Engineer: The target is a DUF2203 domain-containing protein from Acidobacteriota.

Target sequence: MKTFTVSEANAALIEIEPDLVKLQRHHELLTAHRAEAEAASASSKFGGGMAAGTVYVTALCELRDIASAIADRGIEIKDIGRGLIDFPSLRNGRIVYLCWQLGEPLEIEFWHEQDGGFAGRKPL

Starting minibinder: MTLKEIFKALMSSIFENSEEFSEAVKEVLKESFKKGNYSPEYAEAYEALLEAIDDFVENGDLKGLLEALEDFLLAPFRKR

Modelled complex:
Amino acid sequence: MKTFTVSEANAALIEIEPDLVKLQRHHELLTAHRAEAEAASASSKFGGGMAAGTVYVTALCELRDIASAIADRGIEIKDIGRGLIDFPSLRNGRIVYLCWQLGEPLEIEFWHEQDGGFAGRKPL
Amino acid sequence: MTLKEIFKALMSSIFENSEEFSEAVKEVLKESFKKGNYSPEYAEAYEALLEAIDDFVENGDLKGLLEALEDFLLAPFRKR
Repeated sequence: MKTFTVSEANAALIEIEPDLVKLQRHHELLTAHRAEAEAASASSKFGGGMAAGTVYVTALCELRDIASAIADRGIEIKDIGRGLIDFPSLRNGRIVYLCWQLGEPLEIEFWHEQDGGFAGRKPL
Repeated sequence: MTLKEIFKALMSSIFENSEEFSEAVKEVLKESFKKGNYSPEYAEAYEALLEAIDDFVENGDLKGLLEALEDFLLAPFRKR
């Protein structure tokens, strides 16, 4: 398991924050694209359903590609829609998580135990 | 052919084309999936996706197809 110091997590955060914004945006758009694809399918005579379905699948694949790139860095995505992530870290020889979500300053302020989650997070 | 291209082709064939084209795209997907390593959860979602494709072609259940596709593509990131 890759772990991050606070300094390493802050540096990574600056690099990935734009990707988290894209992730959140794609998540918000999926329902609309799905509804368009479903509506177009009801018009069985035309290729219009293909265009709407292609938009939906494209958005979904892009969302998955972005999420995979973040996960490959050793960062755990906890909630796509919120942009909530955890960085594995060591504290007194045990694994904990540095916790951050979209809308917070681009500097880690919180951590939590392995089973604490967002609700259990504590100030650094 | 990337997985994204395979799924785009699948959506194209479902809305525009015959069952023949849908079956050809599913075969490409099966071959791509056989060559990759995947977790039990991903494999389960893949099988459900294949079933949902057949259900859509047979019964027109687009909602079920899109749910199965989303489940398959996002399986590594879903909570248990």

Analyst: Every structure and effect described here is computed, not measured.

Engineer: The first mutant changes the binder's tyrosine 42 to histidine and leucine 69 to proline. What happens?

Analyst: The starting design has no reliable pose, so neither has known contacts. The pair is predicted to be deleterious, and the pose stays uncertain. Proline may disrupt the binder's fourth helix.

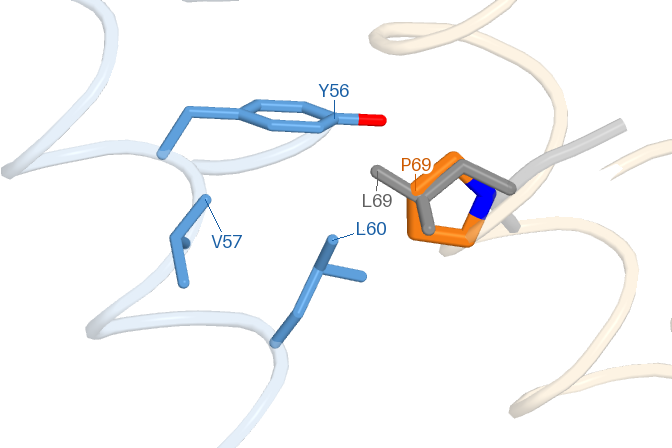
Leucine 69 to proline, with the old side chain gray, the new one orange, and target Tyr56, Val57 and Leu60 blue. Throughout, dashed lines are the polar contacts of just the one model drawn; only those that persist from model to model count as bonds in the text.

Engineer: What about lysine 8 to arginine, glutamate 16 to serine, leucine 62 to methionine and leucine 74 to tyrosine?

Analyst: These are predicted to be deleterious together. With no dependable pose before or after, contacts cannot say why.

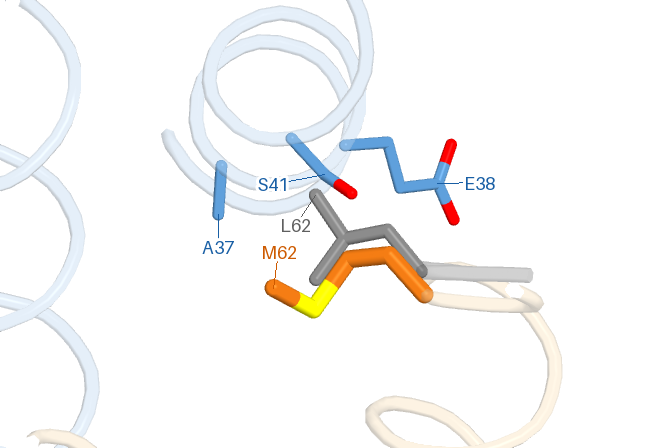
Leucine 62 to methionine, with target Ala37, Glu38 and Ser41.

Engineer: And leucine 3 to glutamine, leucine 66 to methionine, glutamate 70 to asparagine and leucine 74 to valine?

Analyst: The prediction is deleterious, again without a trustworthy pose. The starting design remains the parent.

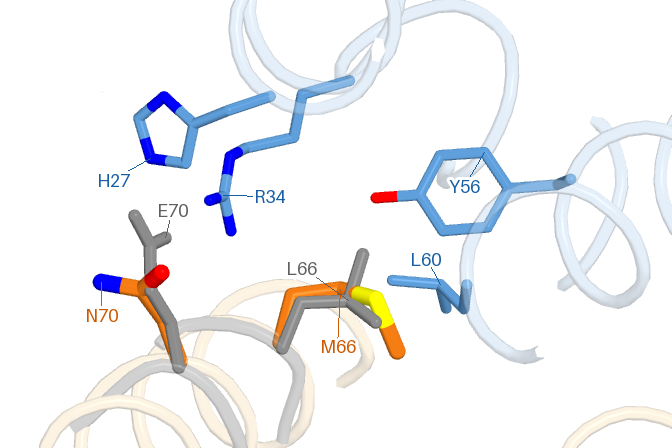
Leucine 66 to methionine and glutamate 70 to asparagine, with the old binder overlaid on the new pose, and target His27, Arg34, Tyr56 and Leu60.

Engineer: Next come phenylalanine 15 to tyrosine, lysine 63 to arginine, phenylalanine 77 to tyrosine and arginine 78 to valine.

Analyst: This set is predicted to be beneficial and becomes the parent. A credible pose appears, with binder Tyr77 against target Arg64, Ala67, Ser68 and Ala71, and binder Val78 against target Ile77 and Ile80. Binder Arg63 forms a salt bridge with target Glu38, while binder Tyr15 only grazes the target. Valine plausibly suits those isoleucines better than arginine, but no mutation can claim sole credit.

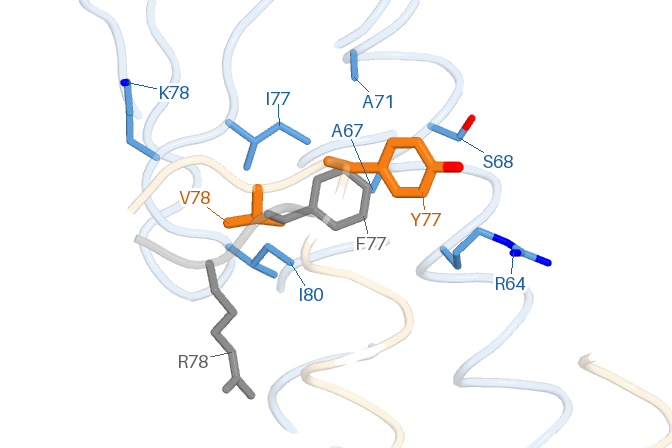
Phenylalanine 77 to tyrosine and arginine 78 to valine, with target Arg64, Ala67, Ser68, Ala71, Ile77 and Ile80.

Engineer: How about glutamate 67 to aspartate and leucine 73 to methionine, both in the fourth helix?

Analyst: Binder Glu67 rests on target Arg34, and binder Leu73 on target Leu60 and Arg64. The mutant is predicted to be beneficial, so both carry forward. Asp67 makes a salt bridge with Arg34, and the longer Met73 also reaches target Cys61. Either could help, as could binder Glu70 trading its hydrogen bond from target His27 to Tyr56.

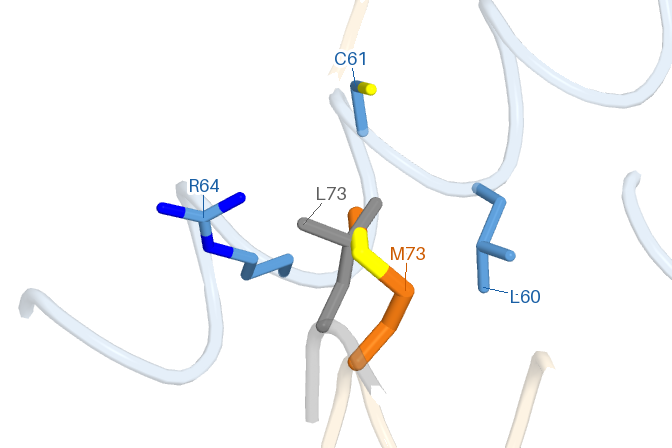
Leucine 73 to methionine, with target Leu60, Cys61 and Arg64.

Engineer: Suppose we change leucine 66 to isoleucine and leucine 74 to tyrosine.

Analyst: Binder Leu66 contacts target Arg34 and Tyr56; binder Leu74 contacts target Leu63, Arg64 and Ile80. The predicted effect is strongly deleterious, and the pose becomes unreliable. Isoleucine's branching near the backbone or tyrosine's bulk may spoil the fit.

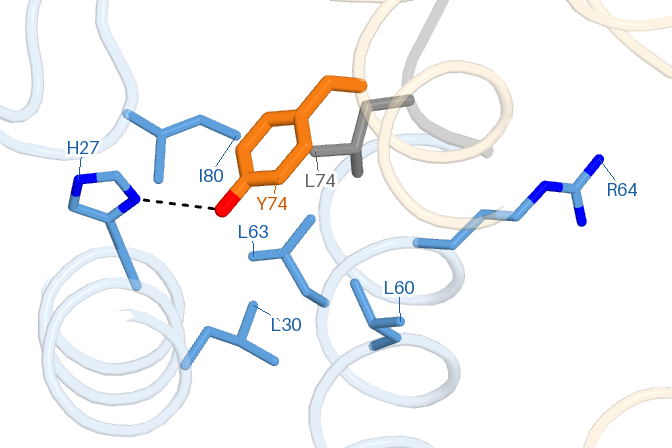
Leucine 74 to tyrosine, with target Leu60, Leu63, Arg64 and Ile80.

Engineer: What do tyrosine 42 to glutamate and arginine 63 to glutamate do?

Analyst: Binder Tyr42 has no consistent target contact, and in this parent binder Arg63 makes only a backbone hydrogen bond to target Arg34. The pair is predicted to be beneficial and is kept. Glu63 retains that bond and Glu42 stays off the interface, so contacts leave the gain unexplained.

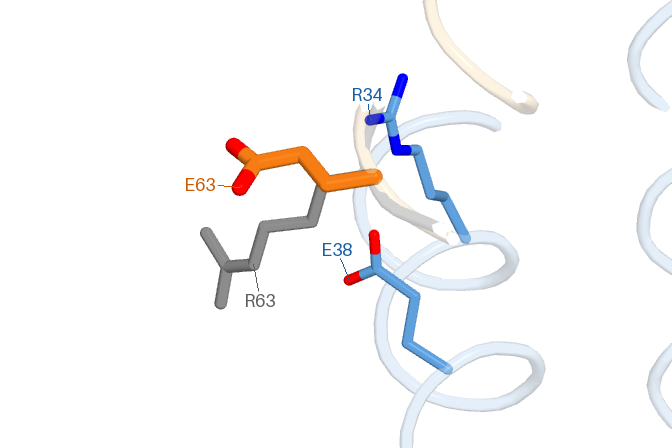
Arginine 63 to glutamate, with target Arg34 and Glu38.

Engineer: And lysine 8 to alanine with lysine 79 to tyrosine?

Analyst: Binder Lys8, in the first helix, lies on target Thr54 and Val57. Binder Lys79, in the tail, touches target Glu76 and bonds backbone to backbone with target Ile77. This mutant is predicted to be strongly deleterious. Tyr79 keeps those contacts and adds target Lys78, but Ala8 hardly reaches Val57. Lost packing or the lost positive charge beside Glu76 could be responsible.

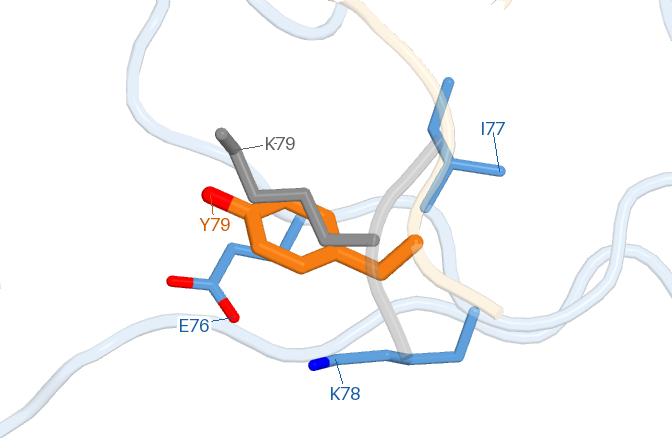
Lysine 79 to tyrosine, with target Glu76, Ile77 and Lys78.

Engineer: What of lysine 8 to isoleucine with serine 12 to glutamate?

Analyst: Binder Lys8 covers target Thr54 and Val57, while binder Ser12 just brushes target Met50. Predicted to be beneficial, this becomes the parent. Ile8 packs against Val57 and Glu12 against Met50, so a better hydrophobic match and a longer reach may both contribute.

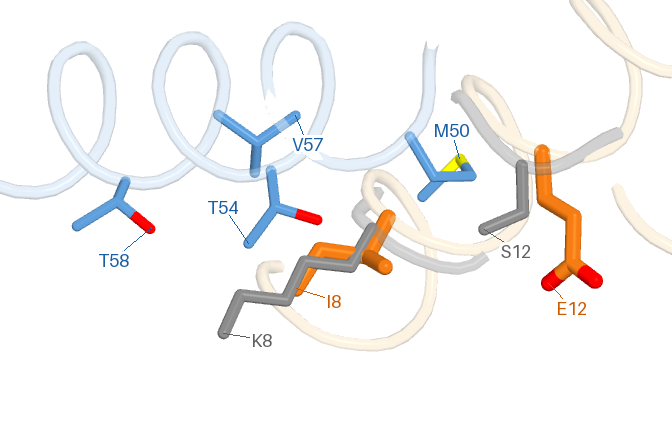
Lysine 8 to isoleucine and serine 12 to glutamate, with target Met50, Thr54 and Val57.

Engineer: Now take leucine 3 to proline, isoleucine 14 to leucine, glutamate 63 to threonine and leucine 66 to phenylalanine.

Analyst: Binder Leu3 and Ile14 only skim the target. Binder Glu63 bonds to target Arg34 but sits near the like-charged Glu38, and binder Leu66 contacts both, plus target Tyr56. The combination is predicted to be strongly deleterious. Yet Thr63 gains a hydrogen bond to Glu38, and Phe66 adds target Ala37. Binder Ile8 loses target Val57, perhaps because proline disturbs the first helix.

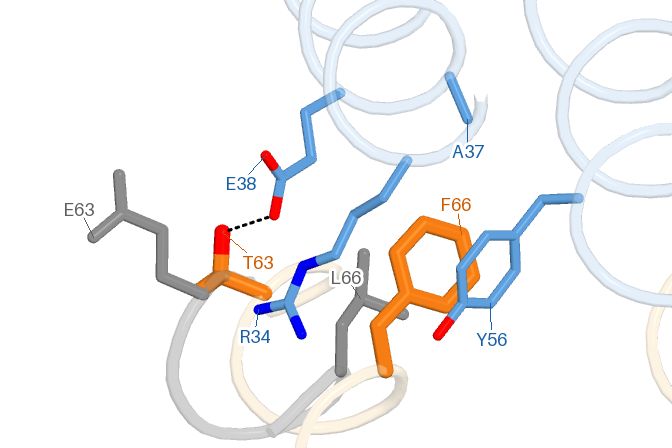
Leucine 66 to phenylalanine and glutamate 63 to threonine, with target Arg34, Ala37, Glu38 and Tyr56.

Engineer: How do tyrosine 15 to lysine and methionine 73 to phenylalanine fare?

Analyst: Binder Tyr15 now hydrogen-bonds to the backbone of target Ala37 and nestles among Ala40, Ser41, Gly49, Met50 and Gly53. Binder Met73 contacts target Leu60 and Arg64. A strongly deleterious effect is predicted. Phe73 still packs, but Lys15 makes no lasting contact, suggesting that this patch of mostly small residues suits a flat ring.

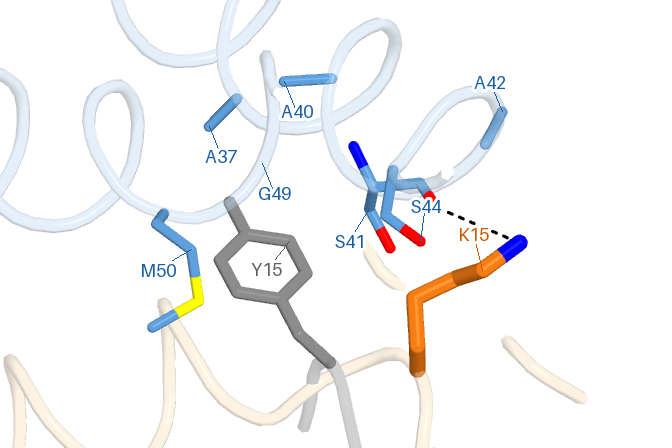
Tyrosine 15 to lysine, with target Ala37, Ala40, Ser41, Gly49 and Met50.

Engineer: Consider lysine 4 to arginine, isoleucine 8 to glutamine, glutamate 12 to serine and glutamate 63 to aspartate.

Analyst: Binder Lys4 touches target Thr58 and Cys61; binder Ile8, Glu12 and Glu63 meet target Val57, Met50 and Arg34, respectively. The set is predicted to be strongly deleterious. Arg4 loses Thr58, Ser12 nearly loses Met50, and Gln8 puts a polar group by Val57. Poorer packing along the first helix probably outweighs Asp63's new salt bridge with Arg34.

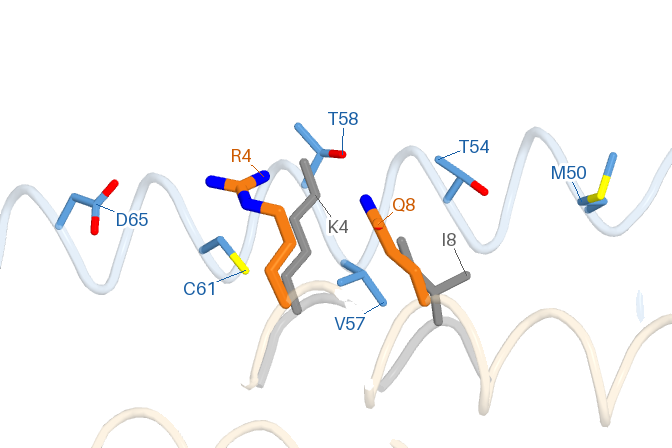
Lysine 4 to arginine and isoleucine 8 to glutamine, with target Val57, Thr58 and Cys61.

Engineer: What about methionine 11 to leucine and leucine 66 to histidine?

Analyst: Binder Met11 sits on target Gly53, Tyr56 and Val57, and binder Leu66 on target Arg34, Glu38 and Tyr56. The outcome is predicted to be strongly deleterious. Both replacements keep those partners, and His66 even hydrogen-bonds to Glu38, so contacts explain little. Burying polar histidine may be costly, or leucine may fit less closely than flexible methionine.

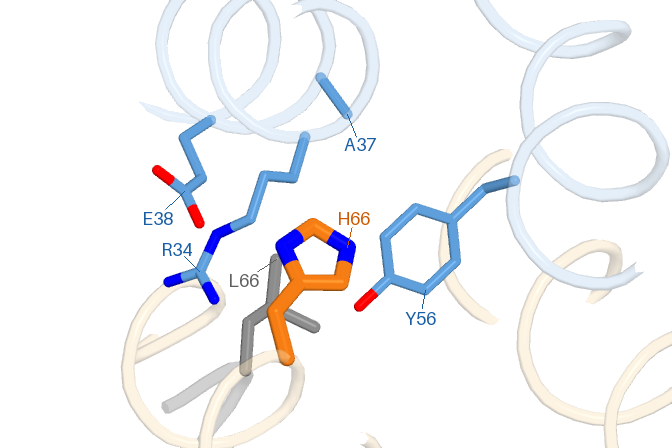
Leucine 66 to histidine, with target Arg34, Glu38 and Tyr56.

Engineer: And aspartate 67 to tryptophan with methionine 73 to glutamate?

Analyst: Binder Asp67 pairs with target Arg34, and binder Met73 lies against target Leu60 and Arg64. Together the mutations are predicted to be strongly deleterious. Trp67 merely leans on Arg34. Glu73 gains a salt bridge with Arg64 but brings charge beside Leu60, apparently a poor exchange.

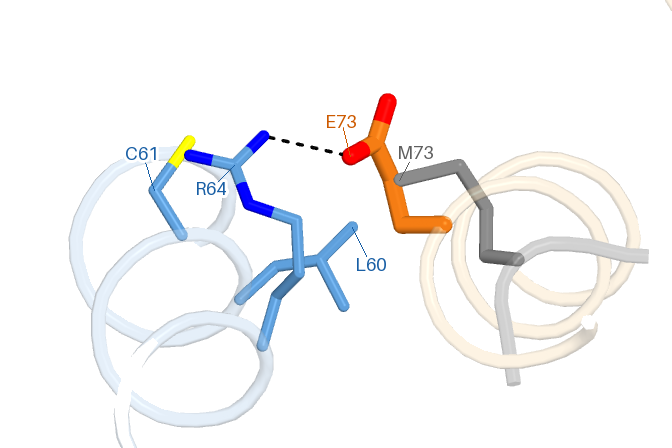
Methionine 73 to glutamate, with target Leu60 and Arg64.

Engineer: Suppose we change lysine 4 to leucine and tyrosine 15 to leucine.

Analyst: Binder Lys4 contacts target Thr58 and Cys61, while binder Tyr15 fills the patch by target Ala37. The prediction is strongly deleterious. Leu4 keeps only Cys61, and Leu15 only target Gly49 and Met50, with no hydrogen bond. Hydrophobicity alone seems insufficient there.

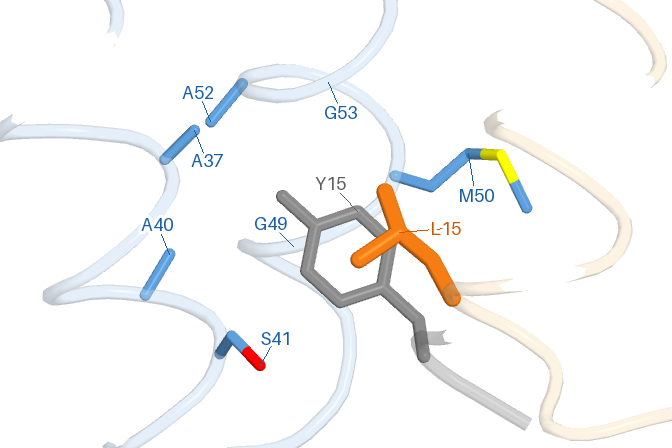
Tyrosine 15 to leucine, with target Ala37, Gly49, Met50 and Gly53.

Engineer: How about tyrosine 15 to aspartate with glutamate 70 to isoleucine?

Analyst: Binder Tyr15 occupies that same patch. Binder Glu70 has a salt bridge with target Arg34, a hydrogen bond to Tyr56 and contact with Leu60. This pair is predicted to be strongly deleterious. Asp15 finds no steady partner and Ile70 makes only glancing contacts, so two likely anchors go at once.

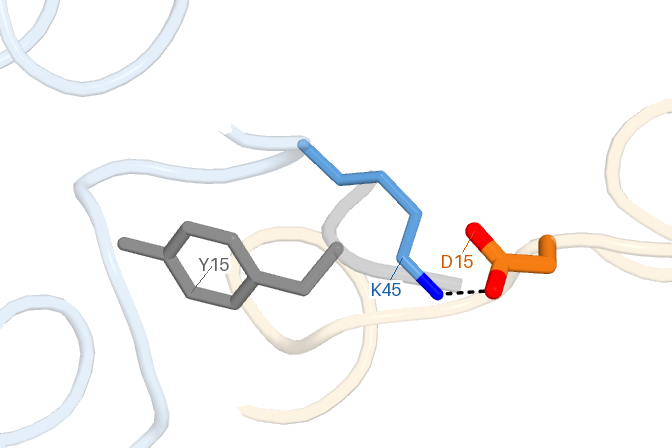
Tyrosine 15 to aspartate, with the old binder overlaid on the new pose, and target Lys45.

Engineer: What happens with phenylalanine 7 to valine and leucine 66 to tyrosine?

Analyst: Binder Phe7 touches target Val57, and binder Leu66 target Arg34, Glu38 and Tyr56. The mutant is predicted to be neutral, and the parent stays. Val7 still meets Val57, while Tyr66 keeps leucine's partners and adds target Ala37. Position 66 seems able to hold a ring, though the two mutations could offset each other.

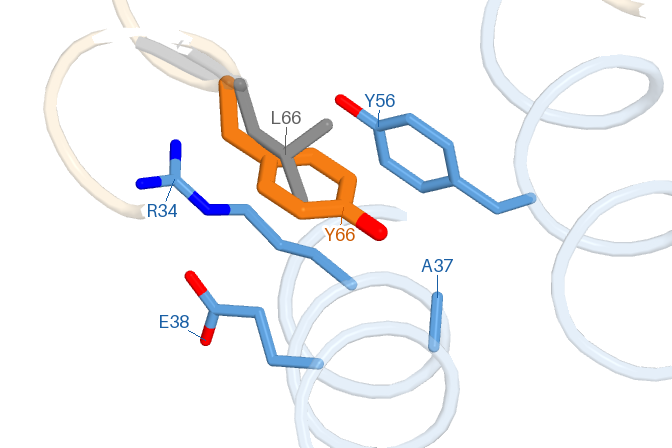
Leucine 66 to tyrosine, with target Arg34, Ala37, Glu38 and Tyr56.

Engineer: And tyrosine 15 to asparagine with valine 78 to methionine?

Analyst: Binder Tyr15 bonds to target Ala37, and binder Val78 contacts target Ile77 and Ile80. These are predicted to be strongly deleterious. Asn15, probably too short to span the patch, loses steady contact, and Met78 keeps only Ile80.

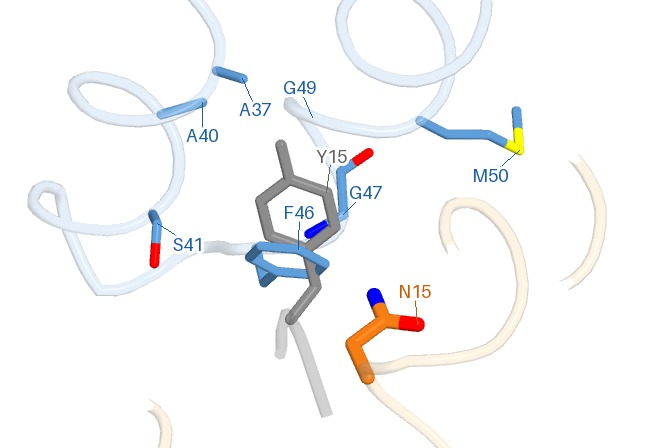
Tyrosine 15 to asparagine, with target Ala37, Ala40, Ser41, Gly49 and Met50.

Engineer: Which design comes out best?

Analyst: The parent that gained Ile8 and Glu12, predicted to be far better than the start: MTLKEIFIALMESIYENSEEFSEAVKEVLKESFKKGNYSPEEAEAYEALLEAIDDFVENGDLEGLLDALEDFMLAPYVKR

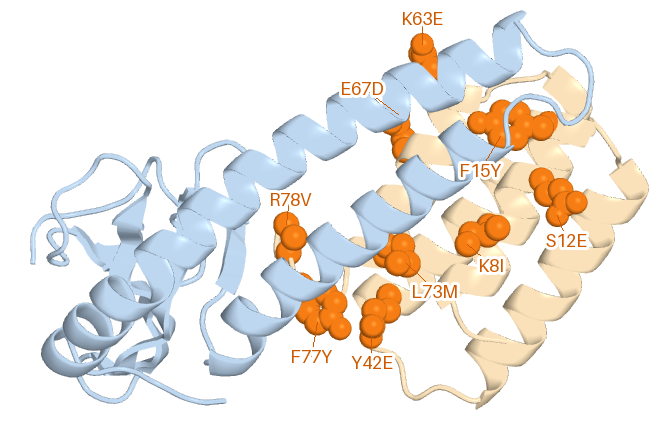
The final complex, with the target pale blue, the binder pale orange and side chains that differ from the start as orange spheres.

Engineer: What does this target want from a binder?

Analyst: In the binder's first helix, the predictions favor tyrosine at 15, reaching the backbone of target Ala37, hydrophobic Ile8 and Met11 over target Val57, and Glu12 reaching target Met50. In the fourth helix, they favor acidic residues at 67 and 70 facing target Arg34, and nonpolar Leu66, Met73 and Leu74 along target Tyr56, Leu60 and Leu63. In the tail, they favor Tyr77 across the target's helix, Val78 on its Ile77 and Ile80, and Lys79 pairing with its strand.

They disfavor helical prolines, nonaromatic residues at 15, alanine or glutamine at 8, and trading nonpolar packing at 66 or 73 for a polar bond. Every mutant combines mutations, so each single-position preference remains an inference.